Side-chain replacements in an antibody Fv against an RND transporter

The target is an RND transporter from Hyphomicrobiales, possibly just one domain of it. The site is a patch of strands and loops that includes a methionine-rich stretch and several acidic residues.

Target sequence: MNGQLSVVRIDTGRAPSAPSQSSAQPAAANLPTVSGTVEKVDTGAGKITLDHGAIPNLNMDAMTMVFRAQDPAILKGVKAGDKVQFQADRVNGQISVISIRKAR

Starting Fv: VH: QVQLVQSGAEVKKPGASVKVSCKGSGYIFRNSQMHWVRQAPGQRLEWIGEINNYNLYKRYNQKFKGRVTLTVDISASTAYMELSSLRSEDTAVYYCARNGATINTFAIWGQGTLVTVSS VL: DVVMTQSPLSLPVTPGEPASISCRSSQSLDSGDGRNYFNWYLQKPGQSPQLLIYGVSNRFSGVPDRFSGSGSGTDFTLKISRVEAEDVGVYYCMQKRYLPYTFGQGTKVEIK

Predicted structure:
Amino acid sequence: MNGQLSVVRIDTGRAPSAPSQSSAQPAAANLPTVSGTVEKVDTGAGKITLDHGAIPNLNMDAMTMVFRAQDPAILKGVKAGDKVQFQADRVNGQISVISIRKAR
Amino acid sequence: QVQLVQSGAEVKKPGASVKVSCKGSGYIFRNSQMHWVRQAPGQRLEWIGEINNYNLYKRYNQKFKGRVTLTVDISASTAYMELSSLRSEDTAVYYCARNGATINTFAIWGQGTLVTVSS
Amino acid sequence: DVVMTQSPLSLPVTPGEPASISCRSSQSLDSGDGRNYFNWYLQKPGQSPQLLIYGVSNRFSGVPDRFSGSGSGTDFTLKISRVEAEDVGVYYCMQKRYLPYTFGQGTKVEIK
């Protein structure tokens, strides 16, 4: 499971919203947003390949990498070639895409 | 200082193999991706392949698939490119190059390793 | 494979004058963000290649502002507003949208 990531939350299809009150998830709300381009989506396996910028909270350089989505539902409607904004973090030892949305 | 230092020049006979090393320093080696590129005398640069140090996923230029093996030793901060079944047209300078921290392209290059294949 | 074609292949220059190098790709490199997919490299005599311009128009760290890149689709240009003696070498365009990644033939810039 080397380098696989799991996602805790879904952020689908919305423009960046004003800060919402979330008492349960303060660390997730503070994760840096990273830009990327989708190379491949495997919704059956819950995986996405991203050509992405640096991910500061993971000390991960800009690269092309396969990520796991903890909740495969966040990958719905995302396809190869899409420009995206996403958040990733380590969840239970697995690096995960937590949220992802199209950037237009 | 981010730096990539490659192994020394090699002279090989046709049919042999060569393994070039590339040691990274000044950064966290596992957080990065390594590319290999070659340049035959007077020719354009040619991408050989890449290895992702984080998850060990590899992608090869199909021209070299079956003859090239990319590996890393994370504990030694060293990447390796092995090319087998050498031919005279494999004579080239072989470079390692890594992505930039914020730039997904070949931002930092090793000094190059000349591999000469002659009988 | 995407073929990258540079013009001219040889470019003798006088210091202080502008220079321009063209690169054409056999397929469009547009992706809505083209910045990750087209780059320029300089290989000075006896040296390794060095990144000059990434994502069409962004200068890499330490690159003088006399260098600029532009273009989209299949047509890209590198300009040097005032050539200096240290700018001699071979300039390569490169695409990173499609595997395998490919380079142009190179443009040799030298002082005449």

Every structure and every effect on binding below is a model's prediction, presumably a sensible guess but never a measurement. Binder residues carry H: for the heavy chain or L: for the light chain, and target residues have no prefix. Numbering is sequential along each chain. Each step is compared with the template, the best design so far.

1. Q: H:Leu56, in CDR-H2, has no lasting contact with the target. What does H:Leu56Asp do? A: Computed binding is about level, so the template stays. Aspartate makes no steady contact either, but the pose shifts, and hydrogen bonds form from H:Ser32 to Asp61 and from H:Asn55 to the Val66 backbone. Extra bonds evidently need not bring a net gain.

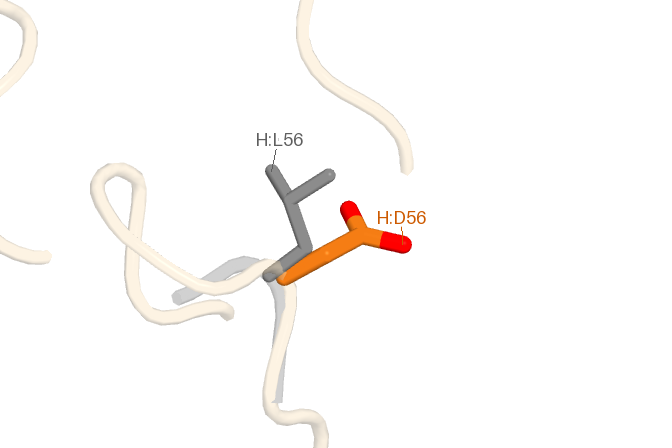
H:Leu56Asp, with no target residue near enough to draw; close-ups show the old side chain in gray, the new in orange and target residues in blue. Dashes in these pictures mark polar contacts in a single prediction; only those that persist from model to model count as bonds in the text.

2. Q: H:Tyr54 lies against Met60, Met65 and Ile95, H:Gly100 grazes Asp61 and Ala62, and L:Asp33 rests on Lys83. How do H:Tyr54Lys, H:Gly100Asn and L:Asp33Asn fare together? A: The calculation strongly disfavors them and finds no reliable binding position. Lysine probably suits that hydrophobic patch poorly, though either other replacement could be responsible.

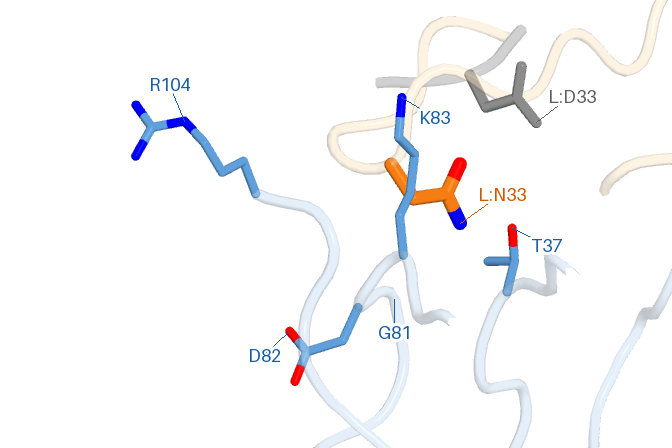
L:Asp33Asn overlaid on the earlier pose, near Thr37, Gly81, Asp82 and Lys83.

3. Q: H:Asn104, in CDR-H3, hydrogen-bonds to Asp51 and Thr64 and sits against Ala62 and Met63. H:Ser32 brushes Asp61 and Met63, while L:Tyr37 skims Thr37 and Asp51. What follows from H:Ser32Gly, H:Asn104Ile and L:Tyr37Thr? A: Computed binding goes down sharply, and the complex becomes uncertain. Isoleucine cannot make asparagine's side-chain hydrogen bonds, a likely cause that this step does not isolate.

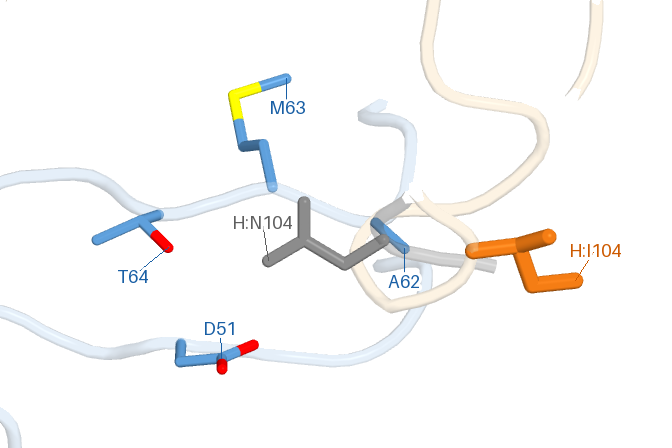
H:Asn104Ile overlaid on the earlier pose, with Asp51, Ala62, Met63 and Thr64.

4. Q: What if H:Tyr54Phe, at the Met60, Met65 and Ile95 patch, is paired with H:Gly100Gln, beside Asp61 and Ala62? A: The variant is expected to be a much weaker binder, and it cannot be placed reliably. Keeping the aromatic ring is not enough here. The hydroxyl may matter, or CDR-H3 may need glycine's small size and flexibility. Both readings also fit step 2.

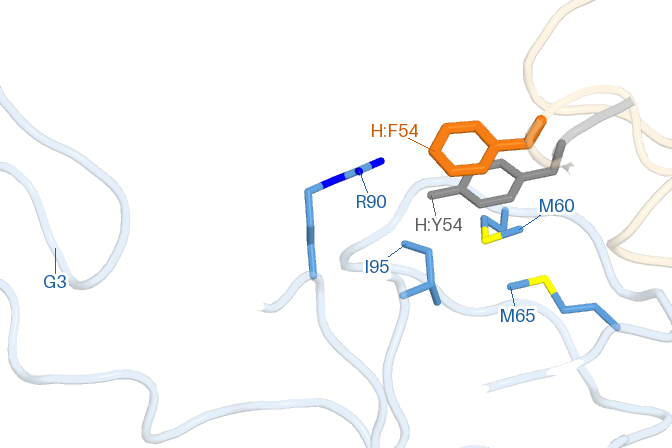
H:Tyr54Phe with Met60, Met65, Arg90 and Ile95.

5. Q: H:Asn31, in CDR-H1, leans on Asn59, hydrogen-bonds to its backbone and pairs main chains with Asp61. H:Ser32 lightly meets Asp61 and Met63, as L:Tyr37 does Thr37 and Asp51. What about H:Asn31Tyr, H:Ser32Arg and L:Tyr37Leu? A: This set is disfavored by the calculation. No dependable pose emerges, so crowding by the bulkier CDR-H1 side chains is only a guess.

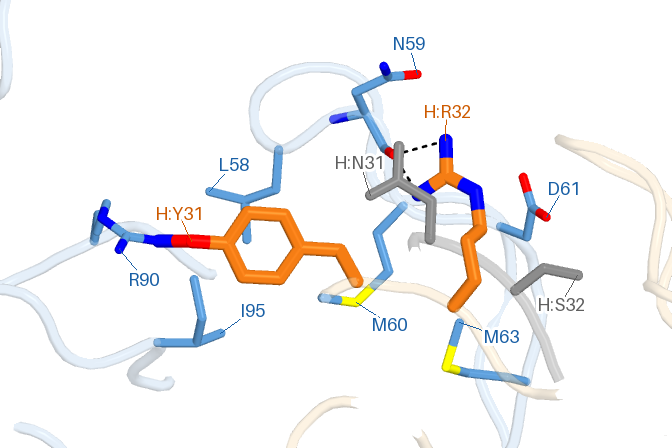
H:Asn31Tyr and H:Ser32Arg with Asn59, Met60, Asp61 and Met63.

6. Q: H:Ile28 makes no steady target contact, and L:Tyr37 just reaches Thr37 and Asp51. What comes of H:Ile28Thr with L:Tyr37Asn? A: Computed binding goes up, and this becomes the template. H:Thr28 stays off the target, while L:Asn37 only grazes Asp51. These contacts do not explain the gain, and neither replacement can be credited alone.

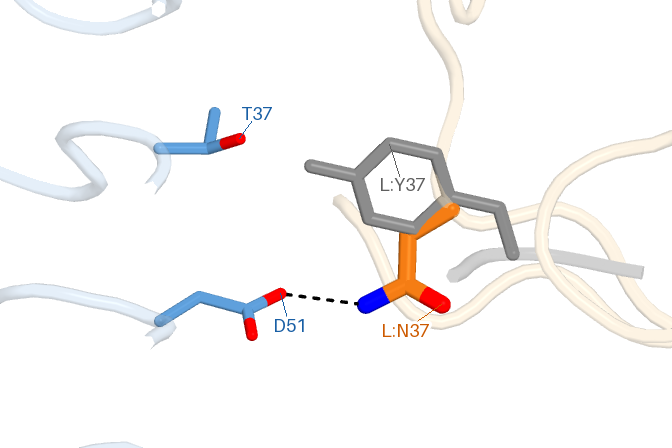
L:Tyr37Asn with Thr37 and Asp51.

7. Q: H:Thr102 has glancing contact with Ala54 and Ala62, L:Ser31 with Thr37, Gly81 and Asp82, and L:Arg35 with Gly36 and Thr37. How do H:Thr102Glu, L:Ser31Ala and L:Arg35Gln fare? A: A far weaker binder is expected, with no trustworthy placement. Adding a negative charge and removing a positive one may be costly near an acidic site.

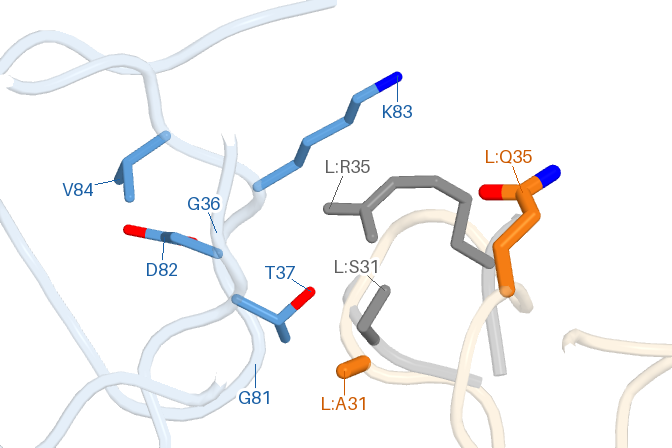
L:Arg35Gln and L:Ser31Ala overlaid on the earlier pose, near Gly36, Thr37, Gly81 and Asp82.

8. Q: H:Asn53 and H:Leu56 lack stable target contacts, and H:Ile103 skims Ala62. What do H:Asn53Gly, H:Leu56Asp and H:Ile103Leu bring? A: The calculation favors them, and all three enter the template. Their own contacts are unchanged, but H:Asn52 now settles against Met63 and H:Tyr57 against Met65. Glycine may let CDR-H2 fit more closely, although it is not tested alone. The aspartate by itself makes little difference in step 1.

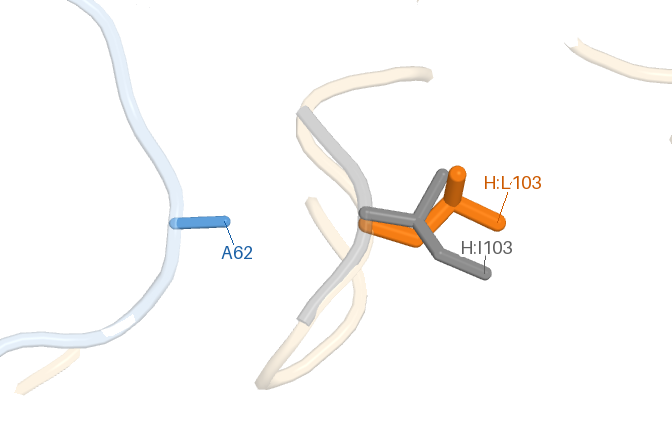
H:Ile103Leu beside Ala62.

9. Q: H:Glu50, in CDR-H2, only just meets Thr64. What is the effect of H:Glu50Asp? A: Computed binding goes down steeply, leaving no credible pose. Charge is conserved, so length seems to matter. The faint target contact does not explain this, and glutamate may instead support the binder's own loops.

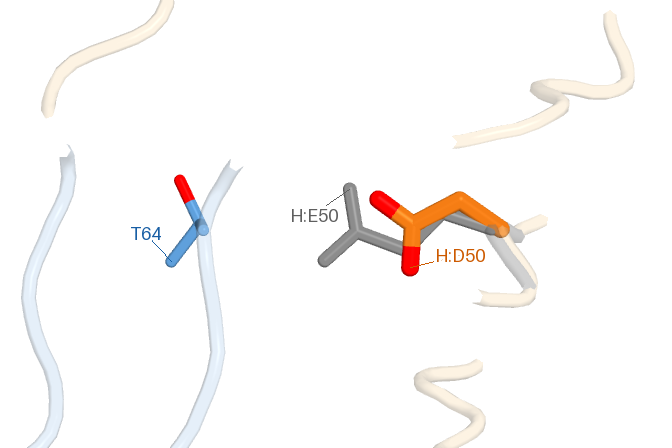
H:Glu50Asp overlaid on the earlier pose, beside Thr64.

10. Q: In the current template, H:Gln33 lies against Met63 and hydrogen-bonds to the Thr64 backbone. What does H:Gln33Val do? A: It is expected to give a weaker binder. Valine keeps the Met63 contact, and H:Arg59 comes to rest on Thr64, but the hydrogen bond is gone. Hydrophobic contact apparently cannot replace an amide that reaches the target's main chain.

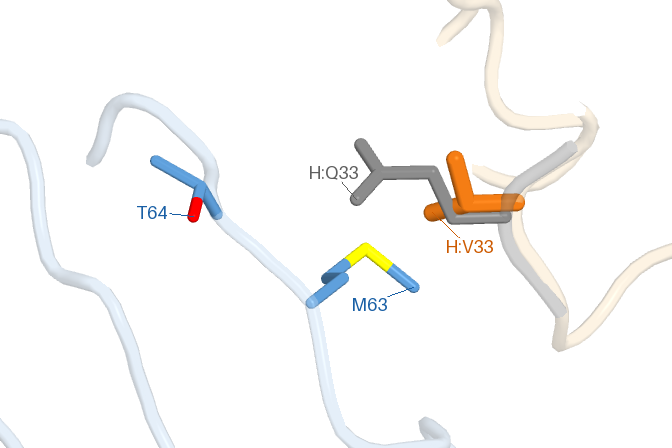
H:Gln33Val with Met63 and Thr64.

11. Q: H:Gln33 engages Met63 and Thr64, and L:Gly32 shares a main-chain hydrogen bond with Gly81. What happens with H:Gln33Asn and L:Gly32Ser? A: The pair is heavily disfavored by the calculation, and the binder's position is unresolved. The shorter amide may fail to reach Thr64, though serine could also disturb CDR-L1.

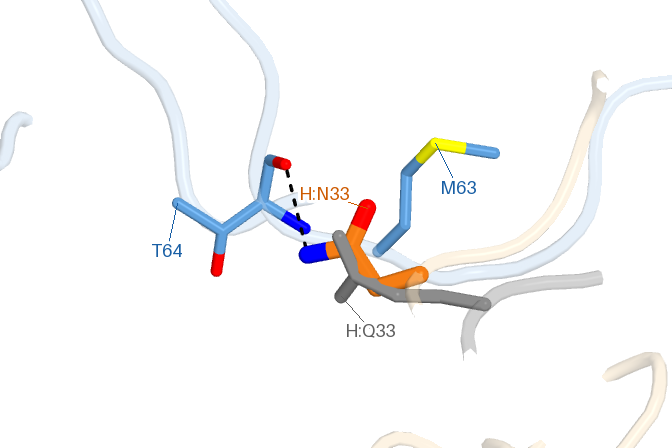
H:Gln33Asn with Met63 and Thr64.

12. Q: H:Asn99, in CDR-H3, hydrogen-bonds to the Ala62 backbone. How does H:Asn99Asp compare? A: Computed binding goes far down, with no convincing complex. Aspartate has nearly the same shape but cannot donate a side-chain hydrogen bond. It also brings negative charge toward Asp61, and either change could account for the loss.

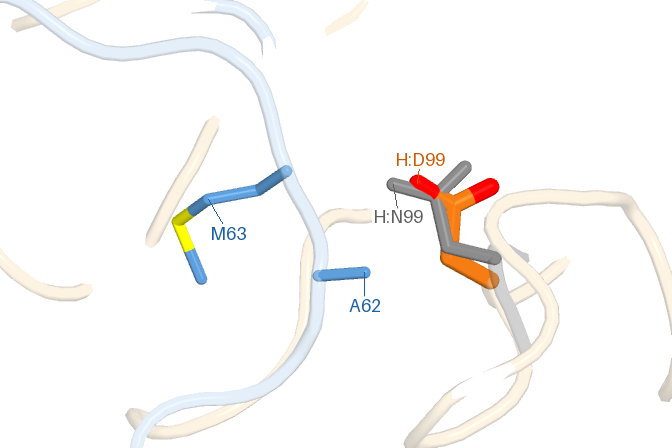
H:Asn99Asp with Ala62 and Met63.

13. Q: H:Phe106, also in CDR-H3, has no persistent contact with the target. What results from H:Phe106Pro? A: The variant is expected to be a stronger binder and becomes the template. Proline also stays off the target, while H:Arg59 gains contact with Thr64. That contact appears in the disfavored step 10 too, so it is a doubtful explanation. Proline may help by restraining the loop.

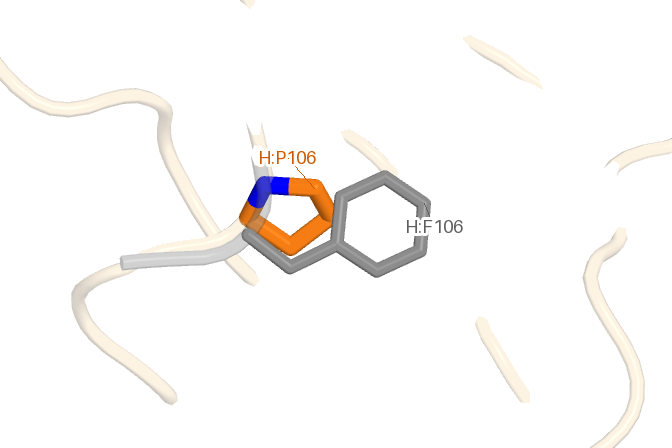
H:Phe106Pro, with no target residue near enough to draw.

14. Q: L:Gly32 now only brushes Lys83. What does L:Gly32Asp do? A: Computed binding is essentially unchanged, and the template is kept. The new aspartate finds no steady partner, while L:Asp33 gains contact with Thr37. This position seems peripheral in the current pose.

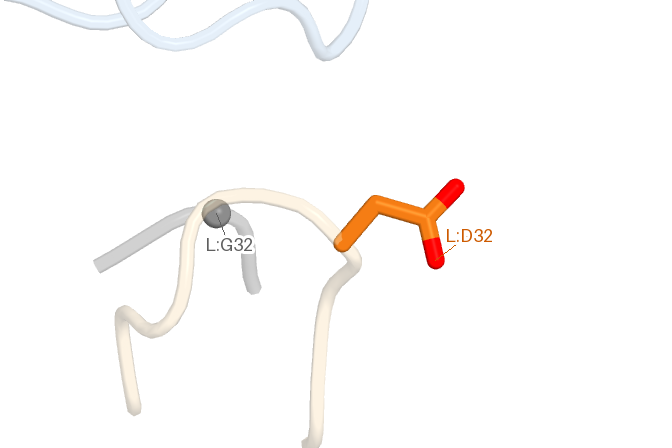
L:Gly32Asp, with the old binder overlaid on the new pose and no target residue near enough to draw.

15. Q: H:Gln33 still contacts Met63 and bonds to the backbone of Thr64, a residue that H:Glu50 grazes. What about H:Gln33Thr with H:Glu50Asn? A: The calculation disfavors the pair. Threonine merely skims Met63, and H:Asn50 has no steady contact. H:Tyr54 gains a hydrogen bond to the Leu58 backbone but leaves Met63, and H:Asn55 loses its bond to the Val66 backbone. Lost reach is a plausible cause, consistent with steps 9 to 11.

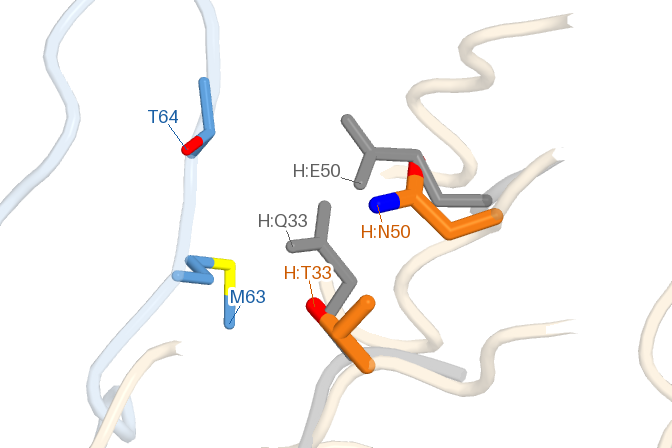
H:Gln33Thr and H:Glu50Asn with Met63 and Thr64.

The best design overall is the template from step 13, carrying H:Ile28Thr, H:Asn53Gly, H:Leu56Asp, H:Ile103Leu, H:Phe106Pro and L:Tyr37Asn. It is expected to be a much stronger binder than the starting Fv, and its interface is predicted with confidence.

Final Fv: VH: QVQLVQSGAEVKKPGASVKVSCKGSGYTFRNSQMHWVRQAPGQRLEWIGEINGYNDYKRYNQKFKGRVTLTVDISASTAYMELSSLRSEDTAVYYCARNGATLNTPAIWGQGTLVTVSS VL: DVVMTQSPLSLPVTPGEPASISCRSSQSLDSGDGRNNFNWYLQKPGQSPQLLIYGVSNRFSGVPDRFSGSGSGTDFTLKISRVEAEDVGVYYCMQKRYLPYTFGQGTKVEIK

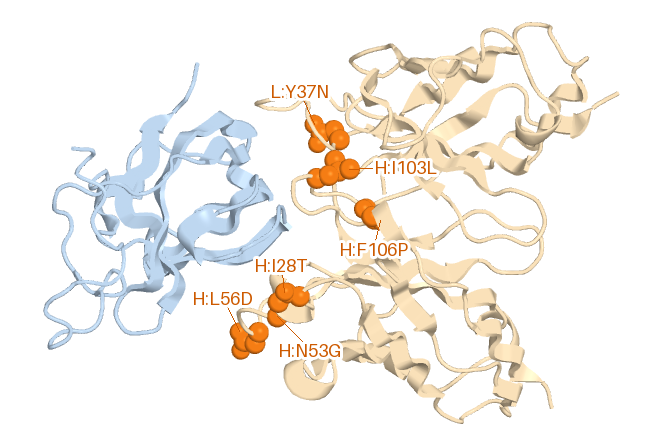
The whole final complex, with the target pale blue, the binder pale orange and side chains that differ from the start as orange spheres.

The predictions favor a binder that follows the target from Asn59 to Val66, hydrogen-bonding to its backbone and covering its methionines. Neutral amides at H:Asn31, H:Gln33, H:Asn55, H:Asn99 and H:Asn104 supply much of the bonding, helped by the H:Ala101 main chain and by H:Ser32 at Asp61. Single replacements support this most directly for H:Gln33 and H:Asn99. Aromatic rings provide the cover, with H:Tyr54 over Met60, Met63, Met65 and Ile95, and H:Tyr57 over Thr49, Met65 and Val66. Around this core, H:Arg59 forms a salt bridge with Glu39, and L:Asp33 meets Thr37 and Lys83.

The calculation disfavors shortening H:Gln33 or H:Glu50 and making H:Asn99 acidic. Combined replacements suggest, less certainly, keeping H:Tyr54, H:Gly100 and H:Asn104 and avoiding bulk at H:Asn31 and H:Ser32. The predicted gains all come from positions with little or no target contact, where replacements may adjust the loops while leaving the main contact residues in place.